Engineer: The target is a BTB domain-containing protein from Lentinula: MPNNTFSPQNLLKPHPRFYFADGGLTIQVSFCCSLCFSSTDTNRFNILQVTDTLYKIHSVFIQQHAPRLPPSTQHGTAAARYGTSSHLQLYGVEPSQFDLVLSLFYPKSLLKHEPESVYEWLDVLHVSCTLHMPEIFSLAVFQLTLLASPVQKIEWGHRYNVKKWLVPAFMELVGRMEDINLEEKKKIGERGATMIQSLRQEMKGRVESFVVSGDV

The starting design is a 69-residue minibinder: MSAAEIASLMSFVLDIAFNQFYASVRRARYVNGDDDGDDSDLSDEELDELRRQPRRIIKRAIRIASEYA

This is the structural model for those sequences.
Amino acid sequence: MPNNTFSPQNLLKPHPRFYFADGGLTIQVSFCCSLCFSSTDTNRFNILQVTDTLYKIHSVFIQQHAPRLPPSTQHGTAAARYGTSSHLQLYGVEPSQFDLVLSLFYPKSLLKHEPESVYEWLDVLHVSCTLHMPEIFSLAVFQLTLLASPVQKIEWGHRYNVKKWLVPAFMELVGRMEDINLEEKKKIGERGATMIQSLRQEMKGRVESFVVSGDV
Amino acid sequence: MSAAEIASLMSFVLDIAFNQFYASVRRARYVNGDDDGDDSDLSDEELDELRRQPRRIIKRAIRIASEYA
Repeated sequence: MPNNTFSPQNLLKPHPRFYFADGGLTIQVSFCCSLCFSSTDTNRFNILQVTDTLYKIHSVFIQQHAPRLPPSTQHGTAAARYGTSSHLQLYGVEPSQFDLVLSLFYPKSLLKHEPESVYEWLDVLHVSCTLHMPEIFSLAVFQLTLLASPVQKIEWGHRYNVKKWLVPAFMELVGRMEDINLEEKKKIGERGATMIQSLRQEMKGRVESFVVSGDV
Repeated sequence: MSAAEIASLMSFVLDIAFNQFYASVRRARYVNGDDDGDDSDLSDEELDELRRQPRRIIKRAIRIASEYA
């Protein structure tokens, strides 16, 4: 017997839902899972299990929503490459995040989106930012505008450049009764927390001045 | 952002800031005096000043948000 050659298939997992027989675009997304519950063998043989998830979908969704995505951008010769499946390796996203975006292309229900939590919509925001999907990005911004806290809007608005969140979120923190706590300061950053505290002090001073002068 | 979107955002922020400032003034007067809250009338001059205060805070917030990014 010559050799065994196909051990790598243990690391390649077809997606159970987003693998369509008539799909023309193959997508591969790496998943890196450390065995963080098992720290027994700390001698560099620690298990960082890497599993690639394989998707097979209809290319129209990538062509329509992620037009900048093709990594090669090369077009092959038309006759020589026409009729072959495309293959795409994604970077900077996780399979669980990508699944949420695919659920928008292949919904189980027409009545509501499958992403529901603030963190699921953050994953959609992340994928759409990373893969340059402006309509999906706008959808995630819309949903997060409704769901996210002021602190989350400041942190994620800075990270993902959603500038329209910043002033309303600052004003919500300026006007609330509670001071900025340590956990919130860590998320906003020292500079942001200092700015908000300055505005809170200015507002208190203006209220006090208005109340004192109200005898006129 | 479009001009319409900017105007809508500014209207939203002005409403938030006005309500916060007005509520703070009402609380401060209640704590400091025998005001029962809803029984005092504000003069036209007081109402005009009350509307001006949030705009100044919002202008600072916009400037700071621009520098924060």

Where do they meet?

Analyst: The binder's two helices cover a largely helical, hydrophobic site. Every residue we discuss from I154 upward is the target's, and positions 1 to 69 are the binder's. Helix 1 runs from target V167 and P168 toward V207 and F210. Helix 2 returns past R206, M203 and L199, ending with Y68 against H158 and F170. All the structures and binding effects here are inferred by computation, not observed in experiments.

Engineer: What does V13E/R60I do?

Analyst: V13 in helix 1 rests against V167 and P168. R60 in helix 2 touches L199, hydrogen-bonds to S198 and forms a salt bridge with E202. The pair is predicted to weaken binding, so the starting design remains the parent, the best so far. The mutant cannot be placed reliably. A charge beside nonpolar residues or the loss of the salt bridge could be responsible.

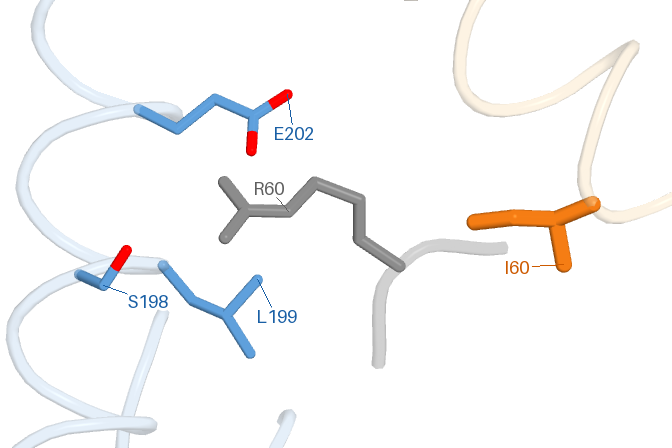
R60I is overlaid on the parent's pose near target S198, L199 and E202, with the old side chain gray, the new one orange and target residues blue. Here and below, any dashes link polar atoms that lie close in one sampled model; the text goes by what most predictions agree on, which may be fewer bonds.

Engineer: And R56E?

Analyst: R56 in helix 2 lies against target R206, bringing two positive charges together. The predicted effect is positive, and R56E joins the parent. Glutamate still touches R206, though without a modelled salt bridge, so the benefit probably comes from relieving repulsion.

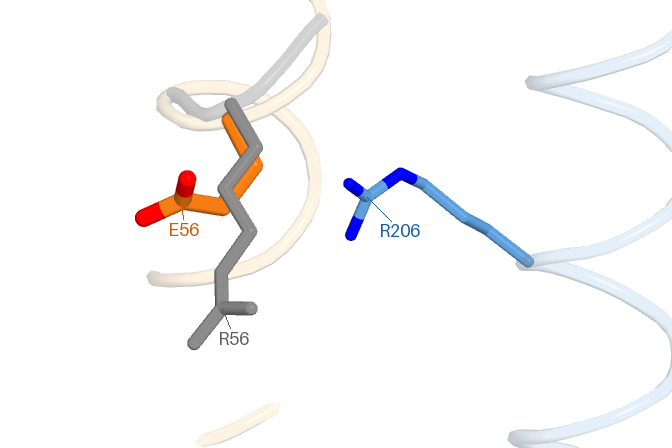
R56E is shown beside target R206.

Engineer: What about I57V next door?

Analyst: I57 sits against M171, M203 and R206. Shortening it is predicted to weaken binding, so isoleucine stays. No dependable arrangement emerges for valine, which may be too short to fill the space between the methionines.

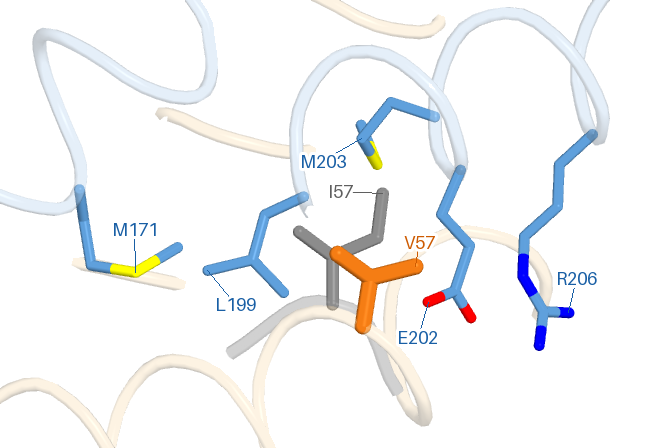
I57V is shown among target M171, M203 and R206.

Engineer: How does I58L/I64V fare?

Analyst: Both are in helix 2, where I58 has no consistent target contact and I64 meets M195 and L199. This mutant is predicted to strengthen binding and becomes the parent. L58 reaches M171, V64 adds F170 to its neighbours, and binder I16 now meets P168. The hydrophobic surfaces seem to fit more closely, though neither mutation can be credited alone.

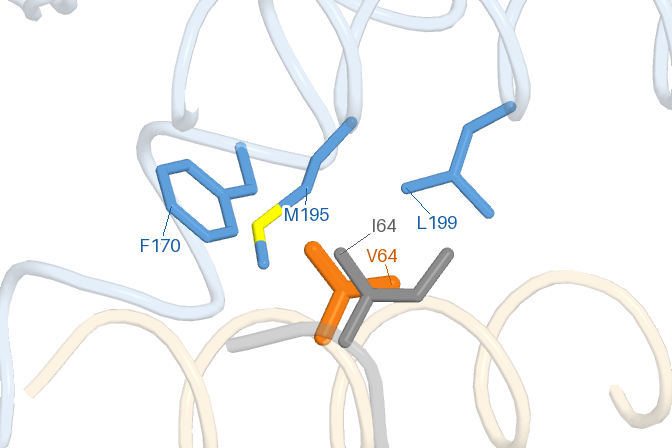
I64V is shown with target F170, M195 and L199.

Engineer: What happens with V25L/E46A?

Analyst: V25 in helix 1 contacts F210, while E46 in helix 2 only grazes F210 and G214. The predicted effect is strongly negative, and the parent stands. The mutant's placement is uncertain. Leucine might crowd F210, but its effect cannot be separated from losing the glutamate.

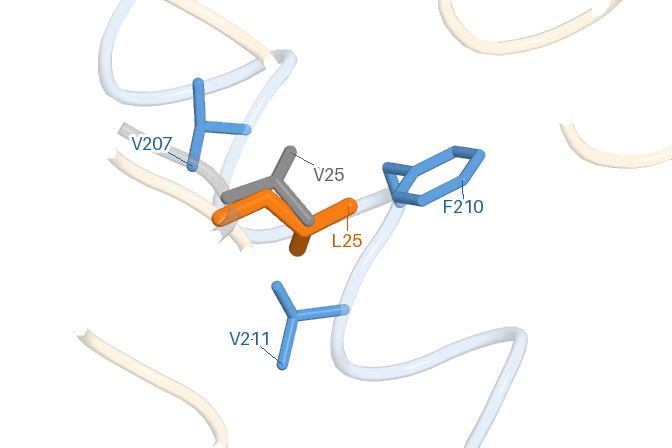
V25L is overlaid on the parent's pose near target V207, F210 and V211.

Engineer: And R27L/L58R?

Analyst: R27 in helix 1 lies along M177, and L58 touches M171. Together the mutations are predicted to weaken binding greatly, and neither is kept. There is no trustworthy bound model, but a charge facing M171 is a plausible liability, and replacing R27 may also cost something.

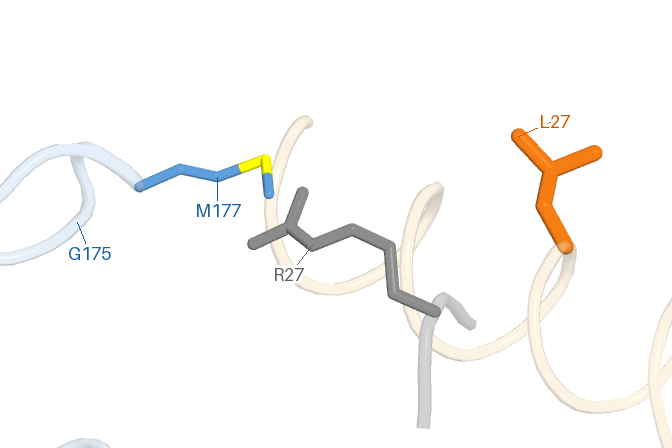
R27L is overlaid on the parent's pose beside target G175 and M177.

Engineer: What about Q20M/I62Y?

Analyst: Q20 in helix 1 hydrogen-bonds to the backbone of M171 and E172, and I62 in helix 2 meets V167. Predicted binding is much weaker, leaving the parent unchanged and the mutant's position unresolved. Methionine cannot replace the amide's hydrogen bonds, and tyrosine may be too bulky beside V167.

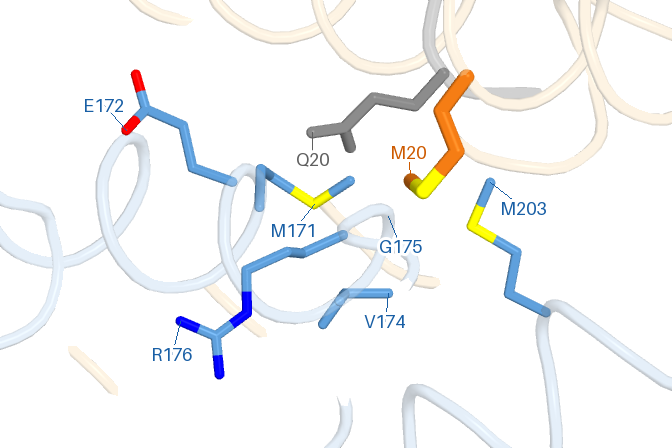
Q20M is overlaid on the parent's pose near target M171, E172 and G175.

Engineer: How about Q20R/L58Q?

Analyst: This replaces the same backbone-binding glutamine, along with the leucine against M171. The predicted effect is strongly negative, so both mutations are dropped. Without a reliable complex, I can only suggest that arginine is too long for those hydrogen bonds, or glutamine too polar for the methionine.

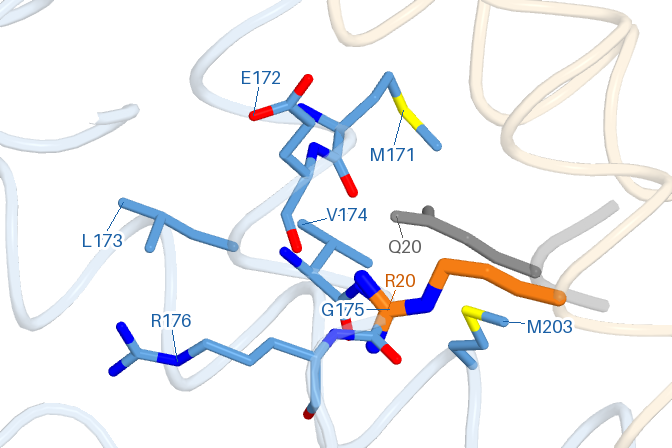
Q20R is overlaid on the parent's pose near target M171, E172 and G175.

Engineer: What does Y68W do?

Analyst: Y68, at the end of helix 2, nestles among I154, H158, F170 and G192 and hydrogen-bonds to the I188 backbone. Tryptophan is predicted to weaken binding, so tyrosine stays. W68 keeps those neighbours and also presses against I188 and M195, but loses the hydrogen bond. The extra surface apparently does not compensate.

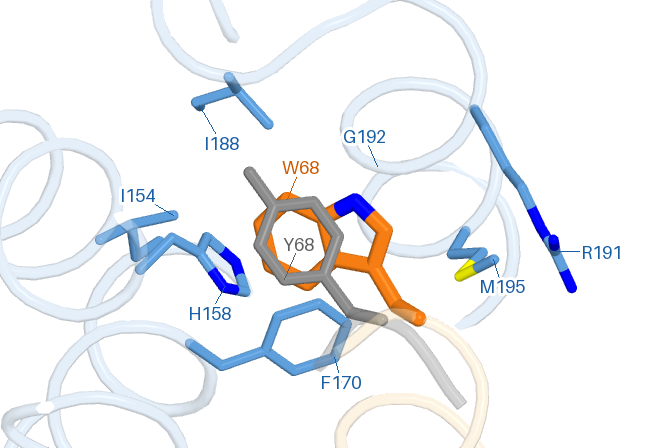
Y68W is shown among target I154, H158, F170, I188 and M195.

Engineer: And F21R?

Analyst: F21 in helix 1 lies against M203, R206, V207 and F210. The mutation is predicted to weaken binding sharply and is not adopted. No convincing placement emerges. In this parent, it probably removes hydrophobic cover that nothing replaces, while bringing a positive charge near R206.

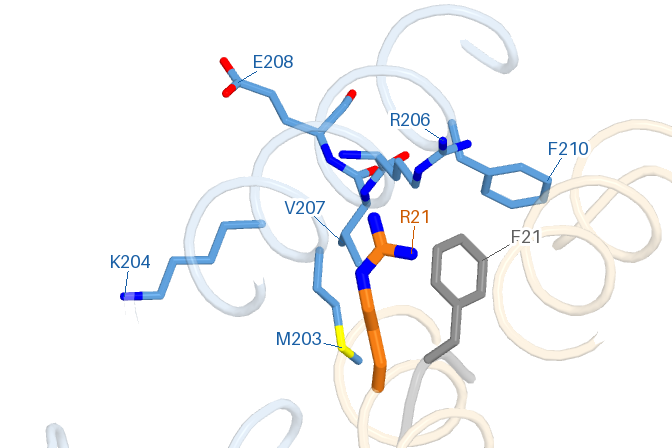
F21R is overlaid on the parent's pose near target M203, R206, V207 and F210.

Engineer: What about A17L/N32V?

Analyst: Both are in helix 1, with A17 just brushing M171 and N32 just brushing V211. The predicted effect is strongly negative, and the parent is retained. Such light contacts do not explain the loss, and the mutant's geometry is uncertain. Leucine may simply lack room at 17.

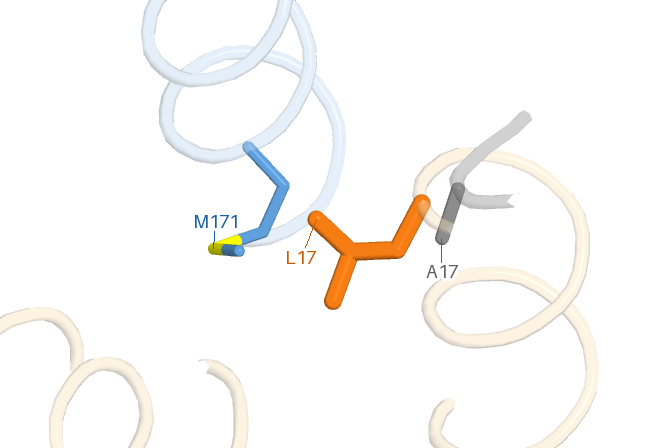
A17L is shown beside target M171.

Engineer: How does S24A/R60K compare?

Analyst: S24 in helix 1 touches V207, and R60 forms its salt bridge with E202. The pair is predicted to strengthen binding and is carried forward. A24 still meets V207. K60 keeps the salt bridge and touches L199, despite sitting near the positive R206, and Y68 adds a packing contact with I188. Alanine may suit both the helix and its nonpolar neighbour, but either mutation could supply the gain.

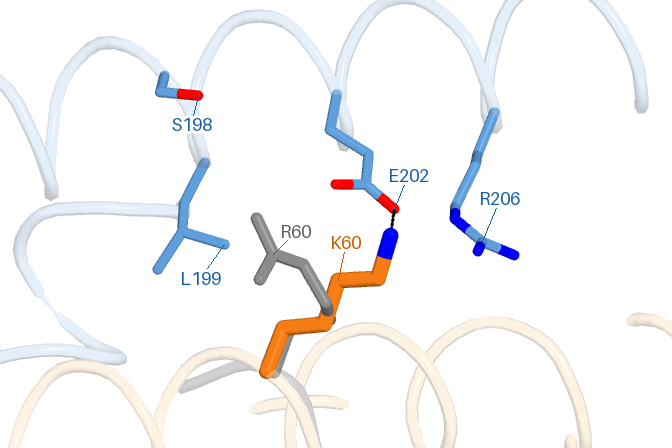
R60K is shown with target S198, L199, E202 and R206.

Engineer: What does R27G do on that parent?

Analyst: It removes the side chain lying along M177. Binding is predicted to weaken greatly, so R27 remains. The mutant has no well-defined bound position. Glycine gives up the contact and probably also loosens the helix.

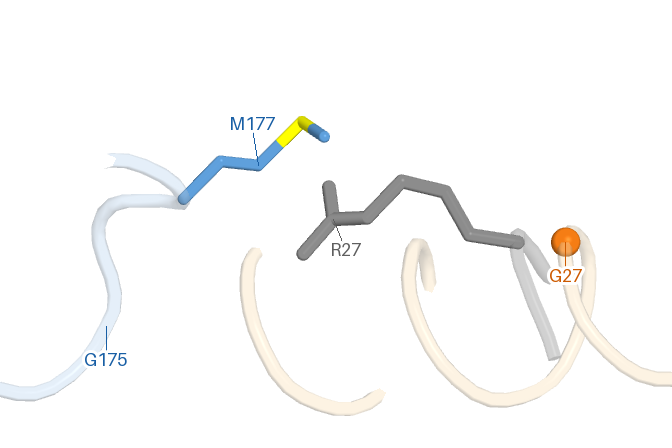
R27G is overlaid on the parent's pose beside target G175 and M177.

Engineer: And F21R/Y68W together?

Analyst: F21 covers M203, R206, V207 and F210, while Y68 sits by H158 and F170, bonded to the I188 backbone. The predicted effect is negative, and the parent holds. R21 touches M203 and hydrogen-bonds to its backbone, while W68 loses I188 and reaches L166 and M195. The binder shifts, with L9 moving from K164 to M171, F12 leaving P168 and V13 leaving V167. The new contacts seem not to repay the lost ones.

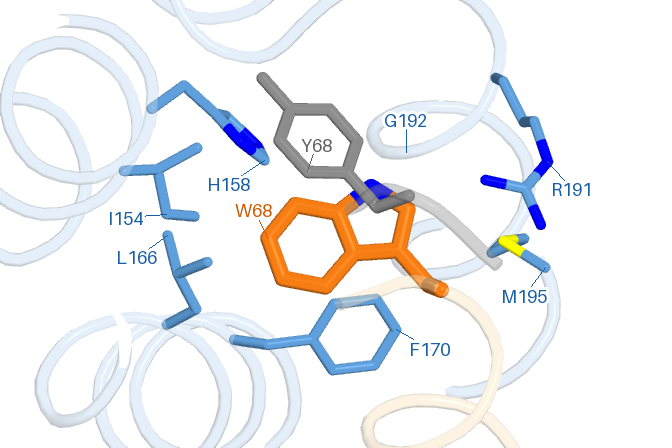
Y68W in the double mutant is shown among target H158, L166, F170 and M195.

Engineer: What about Y68W alone on this parent?

Analyst: Tyrosine starts with the same pocket and I188 hydrogen bond. Replacing it is predicted to weaken binding, so it stays. W68 again reaches L166 and M195 without that bond, and L9, F12 and V13 lose the same contacts. Tryptophan therefore seems sufficient to shift the binder.

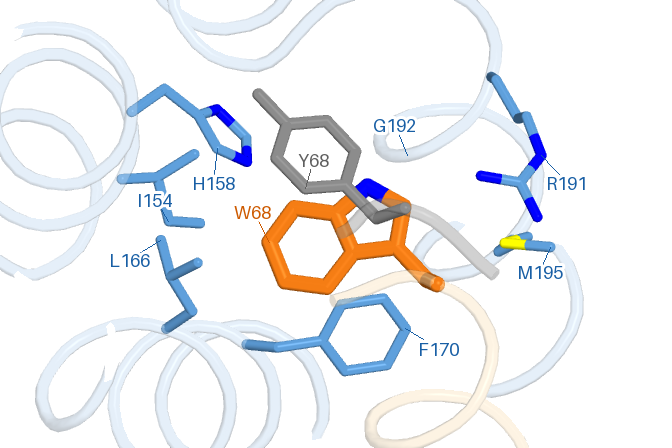
Y68W alone is shown among target H158, L166, F170 and M195.

Engineer: How does F21R/P54I fare?

Analyst: F21 covers the patch around M203 and V207, and P54 in helix 2 has no lasting target contact. The pair is predicted to strengthen binding greatly and becomes the parent. The binder shifts, and I54 meets M203 and V207. R21 hydrogen-bonds to the backbone of G175 and R176 and lies along M177, M203 and V207, although the positive R200 is close. L9 gains M171 and F12 gains E172, as both give up earlier contacts.

Isoleucine may supply the hydrophobic cover that phenylalanine provided, freeing arginine to reach the backbone. Removing proline may also steady helix 2. That would fit F21R's predicted losses alongside P54, but no mutant isolates P54I.

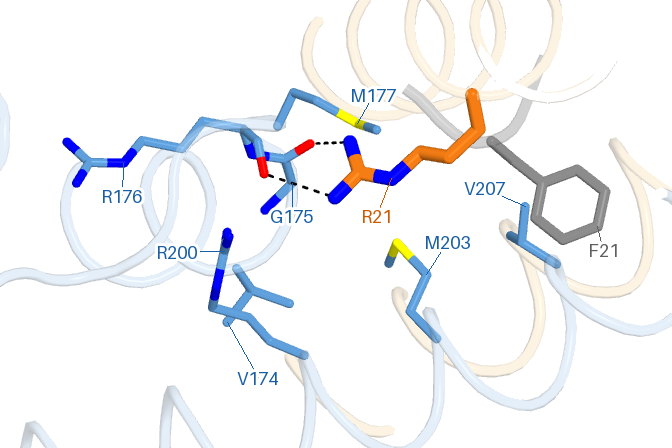
F21R is shown near target G175, R176, M177, M203 and V207, with the old binder overlaid on the new pose.

Engineer: And V25L/A65R?

Analyst: V25 now touches F210 and V211, and A65 in helix 2 faces V167 and F170. The predicted effect is strongly negative, with no credible placement, and neither is kept. Arginine probably fits poorly in alanine's nonpolar space, although V25L, present in both this and an earlier large loss, could also be responsible.

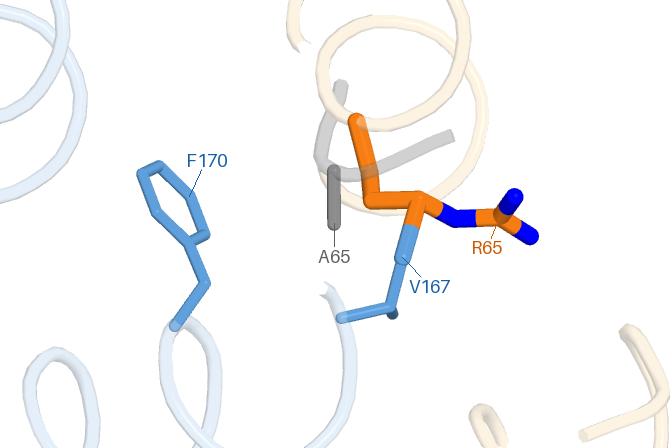
A65R is shown beside target V167 and F170.

Engineer: What about D35S?

Analyst: D35 lies in the loop between the helices, without a persistent target contact. The predicted effect is about neutral, and the parent stays. Serine makes no regular contact either, which probably explains why so little changes.

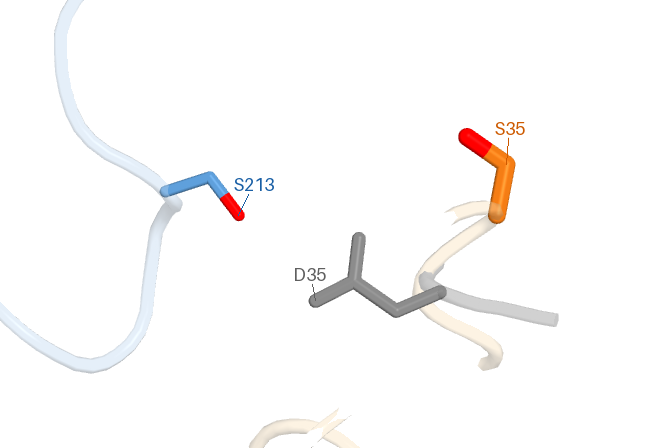
D35S is shown with target S213.

Engineer: Which design is best overall?

Analyst: The one carrying F21R/S24A/P54I/R56E/I58L/R60K/I64V. Its interface is modelled with confidence, and it is predicted to bind far more strongly than the start. Its sequence is: MSAAEIASLMSFVLDIAFNQRYAAVRRARYVNGDDDGDDSDLSDEELDELRRQIREILKKAIRVASEYA

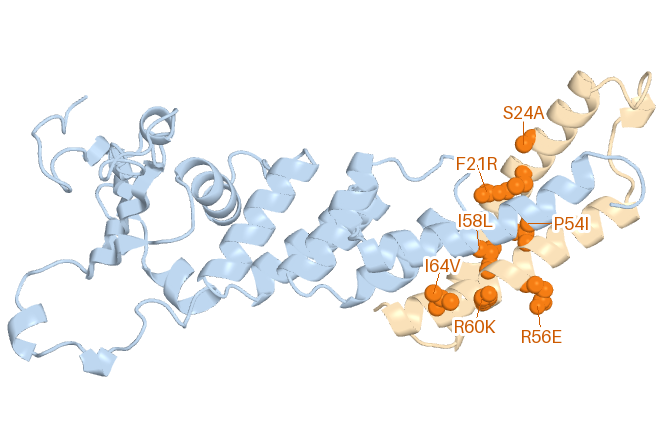
The whole final complex is shown with the target pale blue, the binder pale orange and side chains that differ from the start as orange spheres.

Engineer: What does this target want from a binder?

Analyst: The predictions favor a closely fitted hydrophobic face on helix 2, with I54, I57 and L58 over the region of target M171, M203 and V207, and the smaller V64 and A65 by F170. They favor tyrosine over tryptophan at 68, probably for its hydrogen bond, which goes to H158 in the final model. Charges do best when they suit their neighbours, with lysine at 60 near E202 and glutamate rather than arginine at 56.

On helix 1, the favored design keeps glutamine at 20 for backbone hydrogen bonding, small nonpolar residues at 17, 24 and 25, and arginine at 27. Arginine at 21 is favored only alongside I54. The predictions argue against shortening I57 or putting glycine at 27. More tentatively, because those mutations come in pairs, they discourage extra bulk at 17, 25 and 62, and polar or charged side chains at 13, 58 and 65.